Mutating a minibinder against a DUF4352 protein

The target was a DUF4352 domain-containing protein from Halobacteria, possibly a single domain of it.

Target sequence: MAGCSGTSESPGGGGNETVAAEDPSAGVTSRQSLRMTVGESVAGSEWTSIAAEYPREHFTLQSAQHEELSLGVDTTGDGTVNESFDESNVSGANNNAYSFNIGLDTGYELQQGDVVVVEYPAVDNPDEAGEYEVDLTLNDEQSATGTLSIQ

Starting binder sequence: GLKLKFNVLYEAIDLKTGETKYLVVRKEGPLKYAELYDKNGNFEKRFEYEEIDIDSFKDGTVILTPRDPNDSPLRIARFLREV

A model of the two together, with the target as the first chain:
Amino acid sequence: MAGCSGTSESPGGGGNETVAAEDPSAGVTSRQSLRMTVGESVAGSEWTSIAAEYPREHFTLQSAQHEELSLGVDTTGDGTVNESFDESNVSGANNNAYSFNIGLDTGYELQQGDVVVVEYPAVDNPDEAGEYEVDLTLNDEQSATGTLSIQ
Amino acid sequence: GLKLKFNVLYEAIDLKTGETKYLVVRKEGPLKYAELYDKNGNFEKRFEYEEIDIDSFKDGTVILTPRDPNDSPLRIARFLREV
Repeated sequence: MAGCSGTSESPGGGGNETVAAEDPSAGVTSRQSLRMTVGESVAGSEWTSIAAEYPREHFTLQSAQHEELSLGVDTTGDGTVNESFDESNVSGANNNAYSFNIGLDTGYELQQGDVVVVEYPAVDNPDEAGEYEVDLTLNDEQSATGTLSIQ
Repeated sequence: GLKLKFNVLYEAIDLKTGETKYLVVRKEGPLKYAELYDKNGNFEKRFEYEEIDIDSFKDGTVILTPRDPNDSPLRIARFLREV
């Protein structure tokens, strides 16, 4: 197979975005893991926010205390977080039933090709198995869609 | 800091009036909503969960804000019991 050398980040998603439930079973409450590759529109800027919008008819988000969030950057794209942040870097956590927005004070300048990695503590999975689309927004500027599988 | 959980009764403070209220966020199958009770324990109002924003702050404060501007934001003050 001809190799695709080079990775391209596009607005509106791609193969680099993932959303996964730690427990993907239908009808359970699970921790969520979200990954989003930094593209040109936000590269060179401090990481200041991450947001997700879930399908509102299928998911329910619970609130998050700052210390329940996991925040990091995989700077090489190899799957390993190399820059980690904690509750002292969270400036605010907002949610409603179907979306969250986390404000951050990281001091970290995003680089193109970085992968931001976020874990959110509690999301109620749908009662039906299936593939669901989650909209992700980085720094209120770069948007993408991740696919979340519920089994 | 308090975590706002479903089916738990909390004491709350009405941020427009300063009055003590009681609040439970319920989940009953697909139905999710908050029930608000006045200082005497009388039912006051119900909010759909989709129409609420929850803000968690660095100092542990949690504020529940109904989207209708006529309704008061509520600061969660104390866990009381599971319901």

All structures and changes in binding described here were predicted by computation, and none was measured.

Mutant N7Y/R75K had a far lower predicted affinity than the starting binder, which remained the working design. Neither position touched the target steadily, before or after. Despite gains elsewhere, the binder's N-terminus lost hydrogen bonds to target S63 and Q65, and its K3 lost a salt bridge to target E68. Any effect on these contacts was presumably indirect.

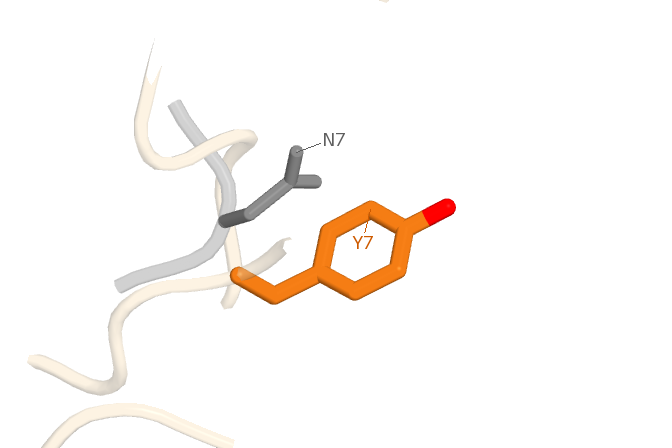
N7Y, with the old binder laid onto the new pose and no target residue near enough to draw; close-ups show old side chains in gray, new ones in orange and target residues in blue. Here and below, any dashes link polar atoms that lie close in one sampled model; the text goes by what most predictions agree on, which may be fewer bonds.

With K32R/E50D applied, predicted binding was roughly maintained, and the working design stayed unchanged. Arginine kept the lysine's hydrogen bond and packing with target T60 and also bonded to the backbone of target F59. The shorter aspartate only grazed target A97, against which glutamate had rested. Gain and loss may have cancelled.

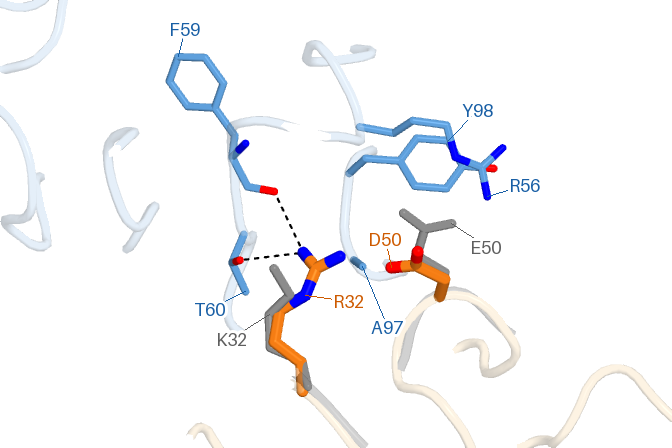
K32R/E50D with target R56, F59, T60 and A97.

The L4I/I52V mutant was predicted to bind more tightly and became the working design. Binder residue 4 kept its backbone hydrogen bond to target S63, and residue 52 still only brushed target N95 and N96, so the contacts did not explain the gain. Both new side chains are β-branched, which generally favors an extended backbone, though isoleucine at 52 already was.

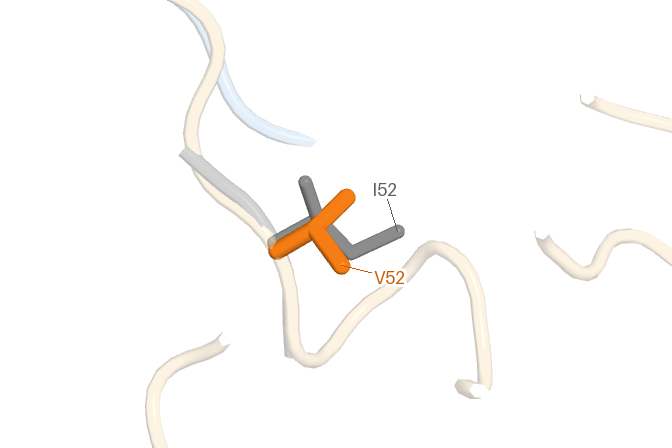
I52V, with no target residue near enough to draw.

With K27D/Y49R/F57W/K58R, the modelled binder held the target much less firmly, and the mutant was dropped. Reversing the charge at binder position 27 removed a salt bridge to target D124. Arginine at 49 still bonded to the backbone of target L61 but lost the tyrosine's packing on T60 and bond to N95. Tryptophan made only glancing contact, and a new salt bridge from binder R58 to target D105 evidently could not compensate.

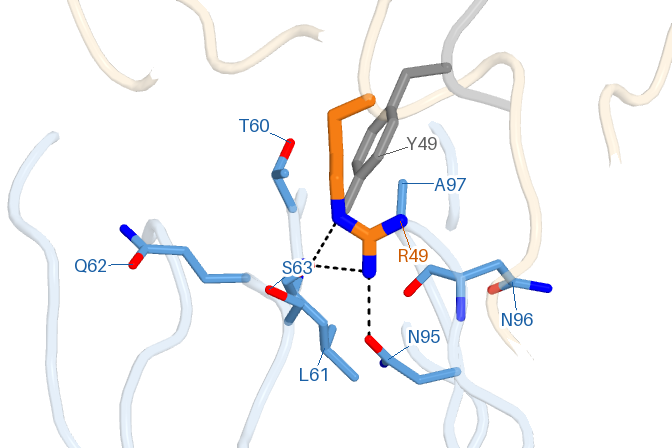
Y49R with target T60, L61, N95, N96 and A97.

Y49L/V52T/D53M/D55E was expected to leave the binder far less able to bind. Leucine formed a backbone hydrogen bond with target A97 but, lacking tyrosine's ring and hydroxyl, lost the contacts with T60, L61 and N95. Glutamate at 55 gave up the aspartate's hydrogen bond to target N94, perhaps because it was too long. Binder positions 52 and 53 remained marginal.

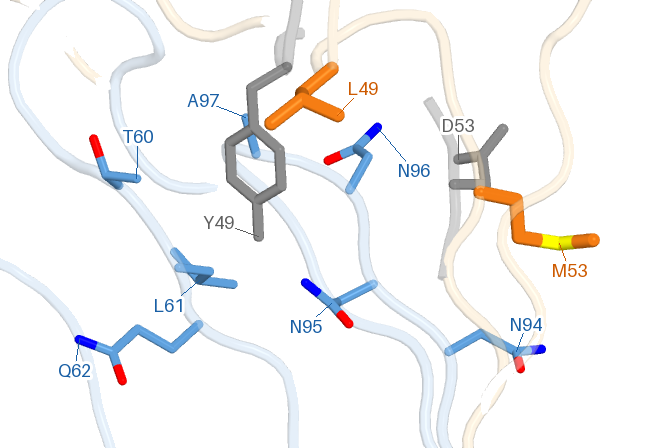
Y49L/D53M with target T60, L61, N94, N95 and A97.

Introduced into the working design, F47W/D55S left the predicted affinity about the same and was not kept. Binder position 47 had no steady target contact. Serine at 55 lost the packing against target N94 but preserved the hydrogen bond, suggesting that a short polar group sufficed without a charge.

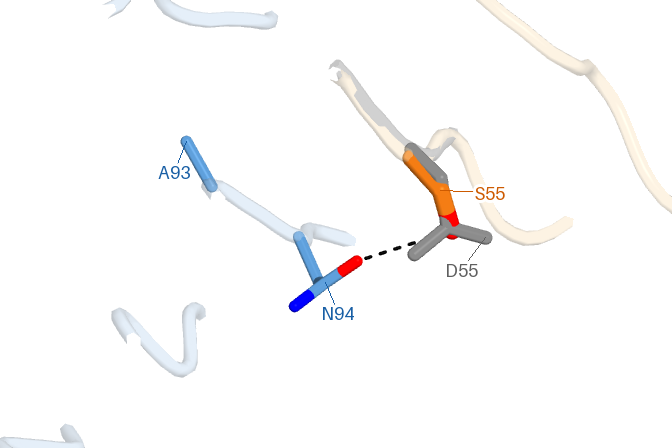
D55S with target A93 and N94.

Mutant Y49M/I54S had a much lower computed affinity than the working design. Methionine merely skimmed target A97 and replaced none of the tyrosine's hydrogen bonds. Serine kept the backbone bond between binder residue 54 and target N95 but lost the isoleucine's packing on target S63. Backbone pairing thus seemed insufficient without the side chains around it.

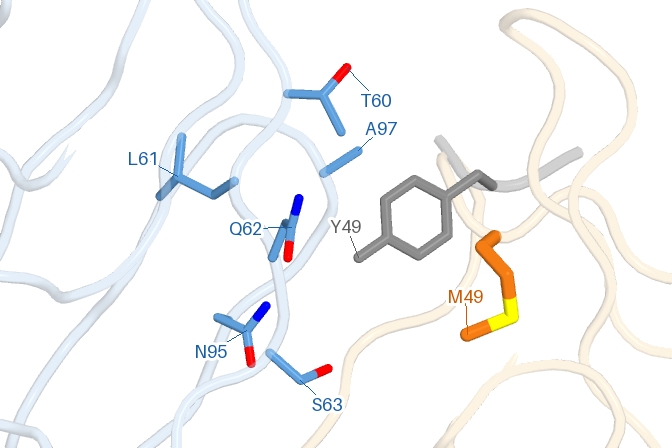
Y49M with target T60, L61, N95 and A97.

With V52S/F57A applied, predicted binding was greatly reduced, and the binder adopted a different pose. Both original side chains had touched the target only lightly, valine at N95 and N96 and phenylalanine at H66, and their replacements made no steady contact. The hydrophobic originals may have held the binder's edge strand in shape.

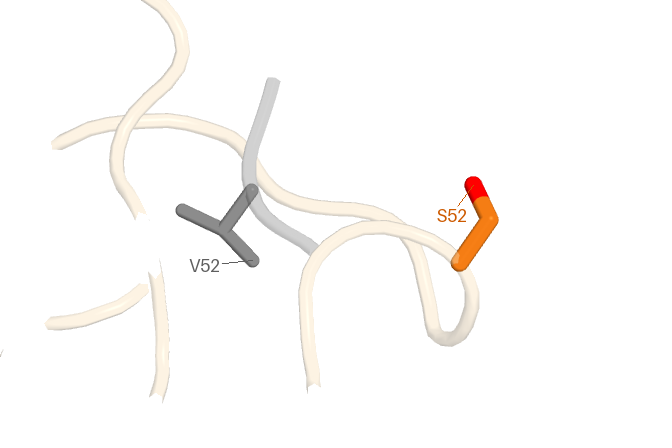
V52S, with the old binder laid onto the new pose and no target residue near enough to draw.

Against the working design, K27V/I54A was predicted to bind far more weakly. No reliable pose emerged, so new contacts could not be assigned. Valine could not supply the charge that had paired with target D124, and alanine removed most of the side chain that had rested on target S63.

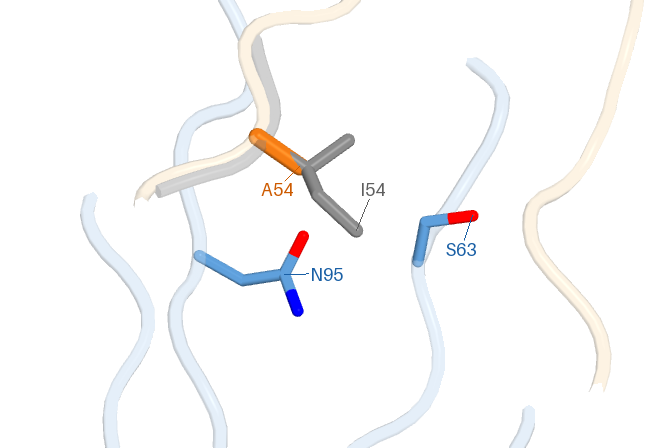
I54A with target S63 and N95.

With G1M/K27A/Y37F/F57Y, the binder was predicted to hold the target much less firmly. Methionine lost the glycine's backbone bond to target Q65, and alanine lost the salt bridge to target D124. Binder K32 took over that bridge but abandoned its hydrogen bond to target T60, suggesting that one lysine could not serve both sites. Contacts at binder positions 37 and 57 were unchanged.

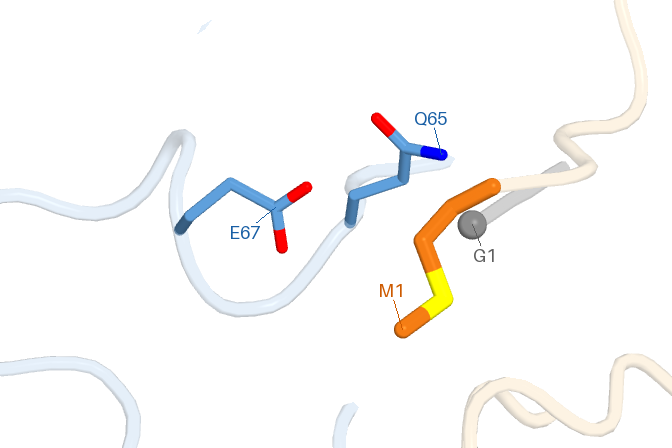
G1M with target Q65 and E67.

Y49N/E50S/D53T/I54V was expected to leave the binder much less able to bind, and its placement on the target was uncertain. The mutations shrank the binder side chains that had packed against target T60, A97 and S63, which plausibly left too little surface to seat it.

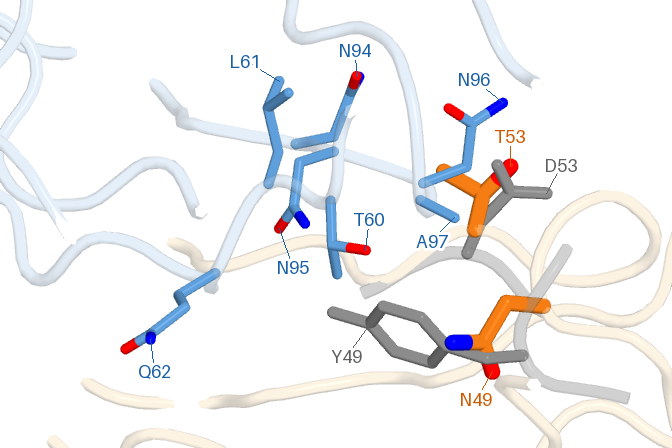
Y49N/D53T with target T60, L61, N94, N95 and A97.

Introduced together, R26F/F43L/D53E/D55S improved the predicted affinity, and this mutant became the working design. Binder positions 26 and 43 had no steady target contact, E53 stayed at the fringe of target N94 to N96, and S55 kept the bond to N94. Binder K27 gained packing on target T60, while binder R67 lost a bond to target Y98. D55S had earlier made no evident difference alongside F47W, and no single mutation could be credited here.

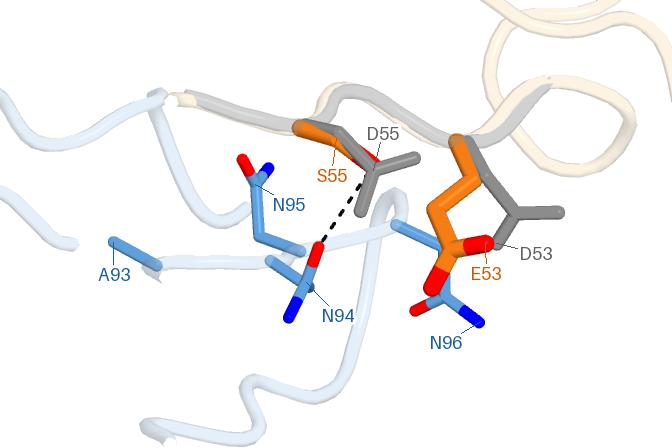
D53E/D55S with target A93, N94, N95 and N96.

Mutant K3S/F6W had a lower predicted affinity than the new working design. Tryptophan packed on target T60 and Q62 as phenylalanine had. Serine, short and neutral, lost the lysine's bond to the target S63 backbone, its packing on Q65 and E68, and its salt bridge to E68, making K3S the likelier cause.

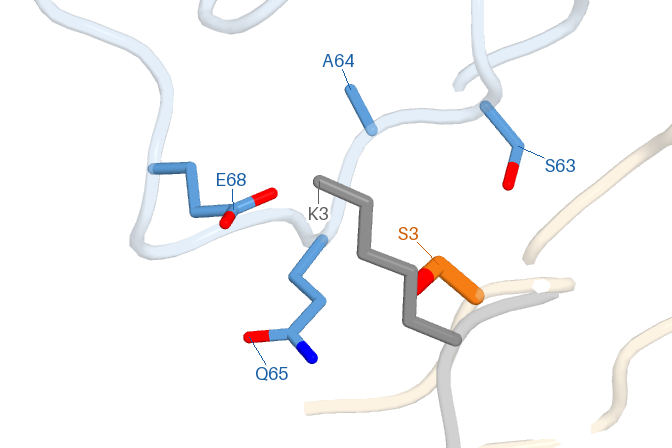
K3S with target S63, Q65 and E68.

With L2V/I54T applied, computed binding was sharply reduced. Valine took over from binder G1 in making a backbone bond to target Q65. Threonine kept both the packing on target S63 and the backbone bond to N95, although binder Y49 lost its own bond to N95. These modest shifts hardly explained so large a drop, but position 54 may have needed a fully nonpolar side chain.

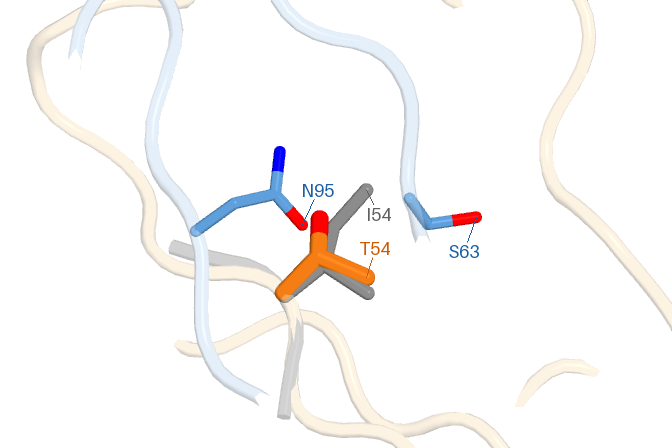
I54T with target S63 and N95.

The F6R/Y49K/V52T/E53Q mutant was predicted to bind far more weakly than the working design and could not be placed reliably. Both binder rings that had lain against target T60 were replaced by flexible, positively charged chains. These probably packed less well, and nearby target R56 may have repelled them.

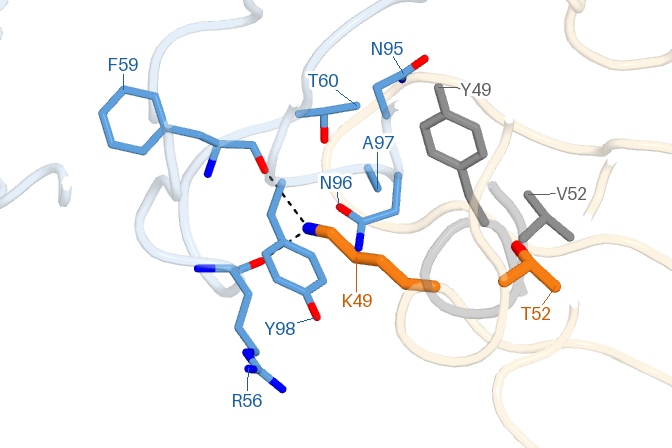
Y49K/V52T with target R56, T60, N95 and A97.

With Y49R/I54V, the modelled binder held the target far less firmly, again without a dependable pose. Valine is only one carbon smaller than the isoleucine that had packed on target S63, whereas arginine removed the ring that had packed on target T60 and A97. Their separate effects remained unknown.

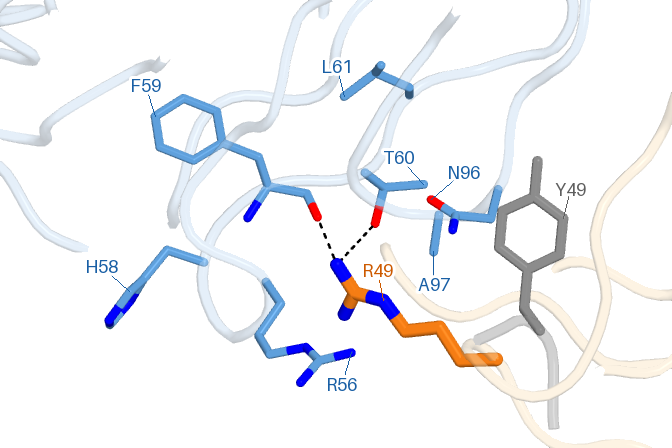
Y49R with target R56, T60, L61 and A97.

I4R/V52I/I54L/K58I was expected to leave the binder far less able to bind, and its pose was unresolved. Isoleucine at 58 had no amino group to bond to the backbone of target S88 and V90, as lysine had. The other mutations put a charge at binder position 4 and reshaped hydrophobic side chains at 52 and 54, possibly disturbing the backbone bonds to target S63 and N95.

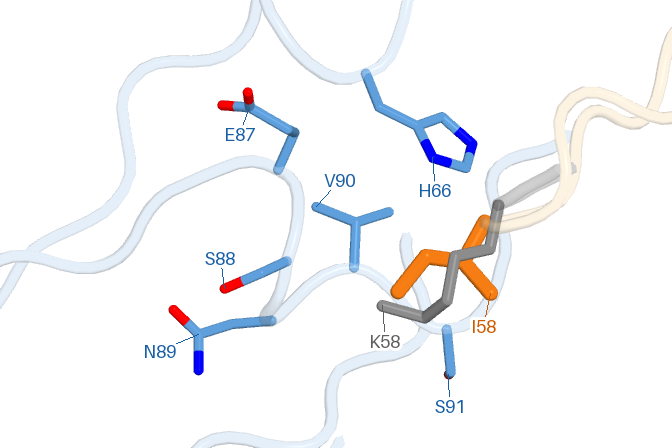
K58I with target H66, S88, V90 and S91.

Introduced into the working design, K3L/E50F severely compromised the predicted affinity. Leucine packed along target S63 to Q65 but could not form the lysine's salt bridge to E68. Phenylalanine lost the salt bridge that binder E50 by now made with target R56 and scarcely reached A97. Hydrophobic bulk appeared a poor substitute for complementary charge.

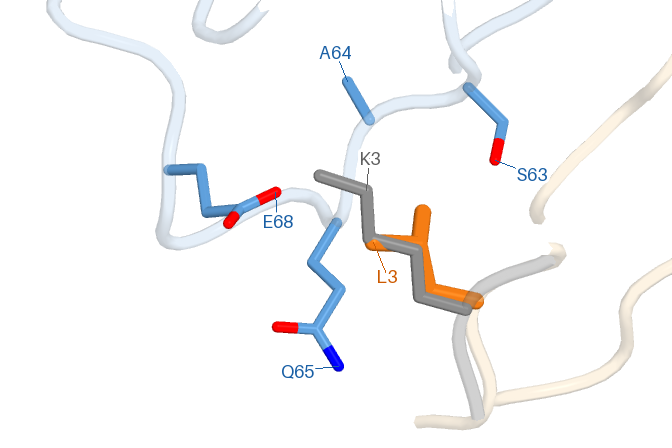
K3L with target S63, A64, Q65 and E68.

Mutant K3N/K32N/I54Q/S56N had a far lower predicted affinity than the working design. Binder N3 bonded to target S63 and Q65 but no longer paired with E68, and binder N32 lost the bond to target T60. Binder Q54 added a bond to target S63, while N56 kept the serine's bonds to target A64, H66 and A93. The new hydrogen bonds apparently did not repay the loss of charge and nonpolar surface.

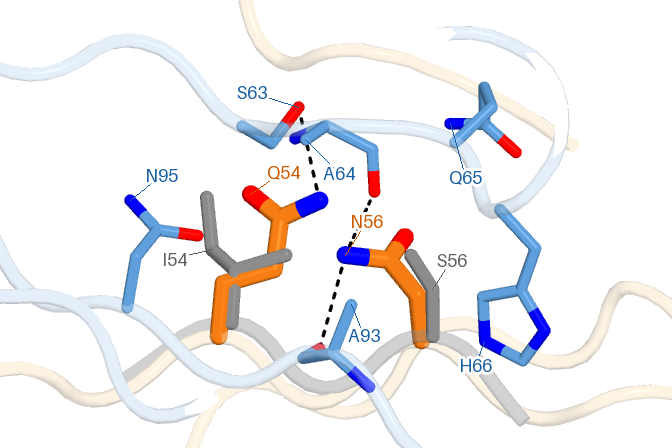
I54Q/S56N with target S63, A64, H66, A93 and N95.

The best design overall therefore carried L4I/R26F/F43L/I52V/D53E/D55S. It was predicted to bind far better than the starting binder, with a confidently modelled interface.

Final binder sequence: GLKIKFNVLYEAIDLKTGETKYLVVFKEGPLKYAELYDKNGNLEKRFEYEEVEISSFKDGTVILTPRDPNDSPLRIARFLREV

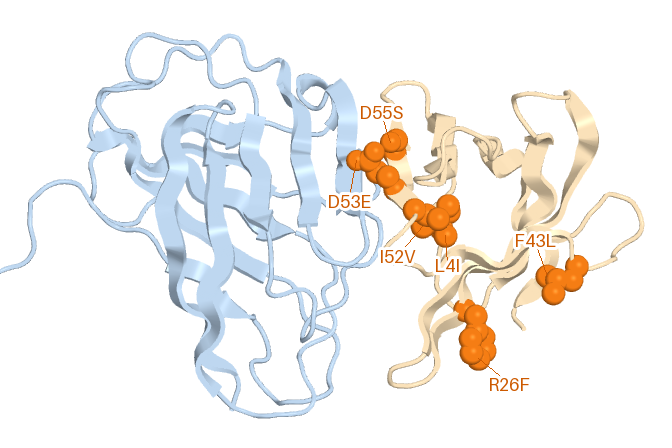
The final complex, with the target in pale blue, the binder in pale orange and side chains that differ from the start as orange spheres.

For this target, the predictions favored backbone pairing at two sites: binder residues 54 and 56 with target N95 and A93, and the binder's N-terminus with target S63 and Q65. They favored tyrosine at binder position 49, to pack on target T60 and A97 and bond to L61 and N95, and isoleucine at 54 against target S63. Every mutant that replaced either was predicted to bind far worse, although each also carried other mutations.

Around this core, the favored binder had K3 for target E68, K27 for D124, E50 for R56, K58 for the S88 and V90 backbone, and lysine or arginine at 32 for T60. An aromatic ring suited binder position 6, serine or aspartate suited 55, and I4, V52 and F57 appeared worth keeping despite their sparse side-chain contacts. The predictions argued against neutralizing the paired charges, shrinking the hydrophobic side chains or making them polar, and assuming that residues away from the interface could be changed freely.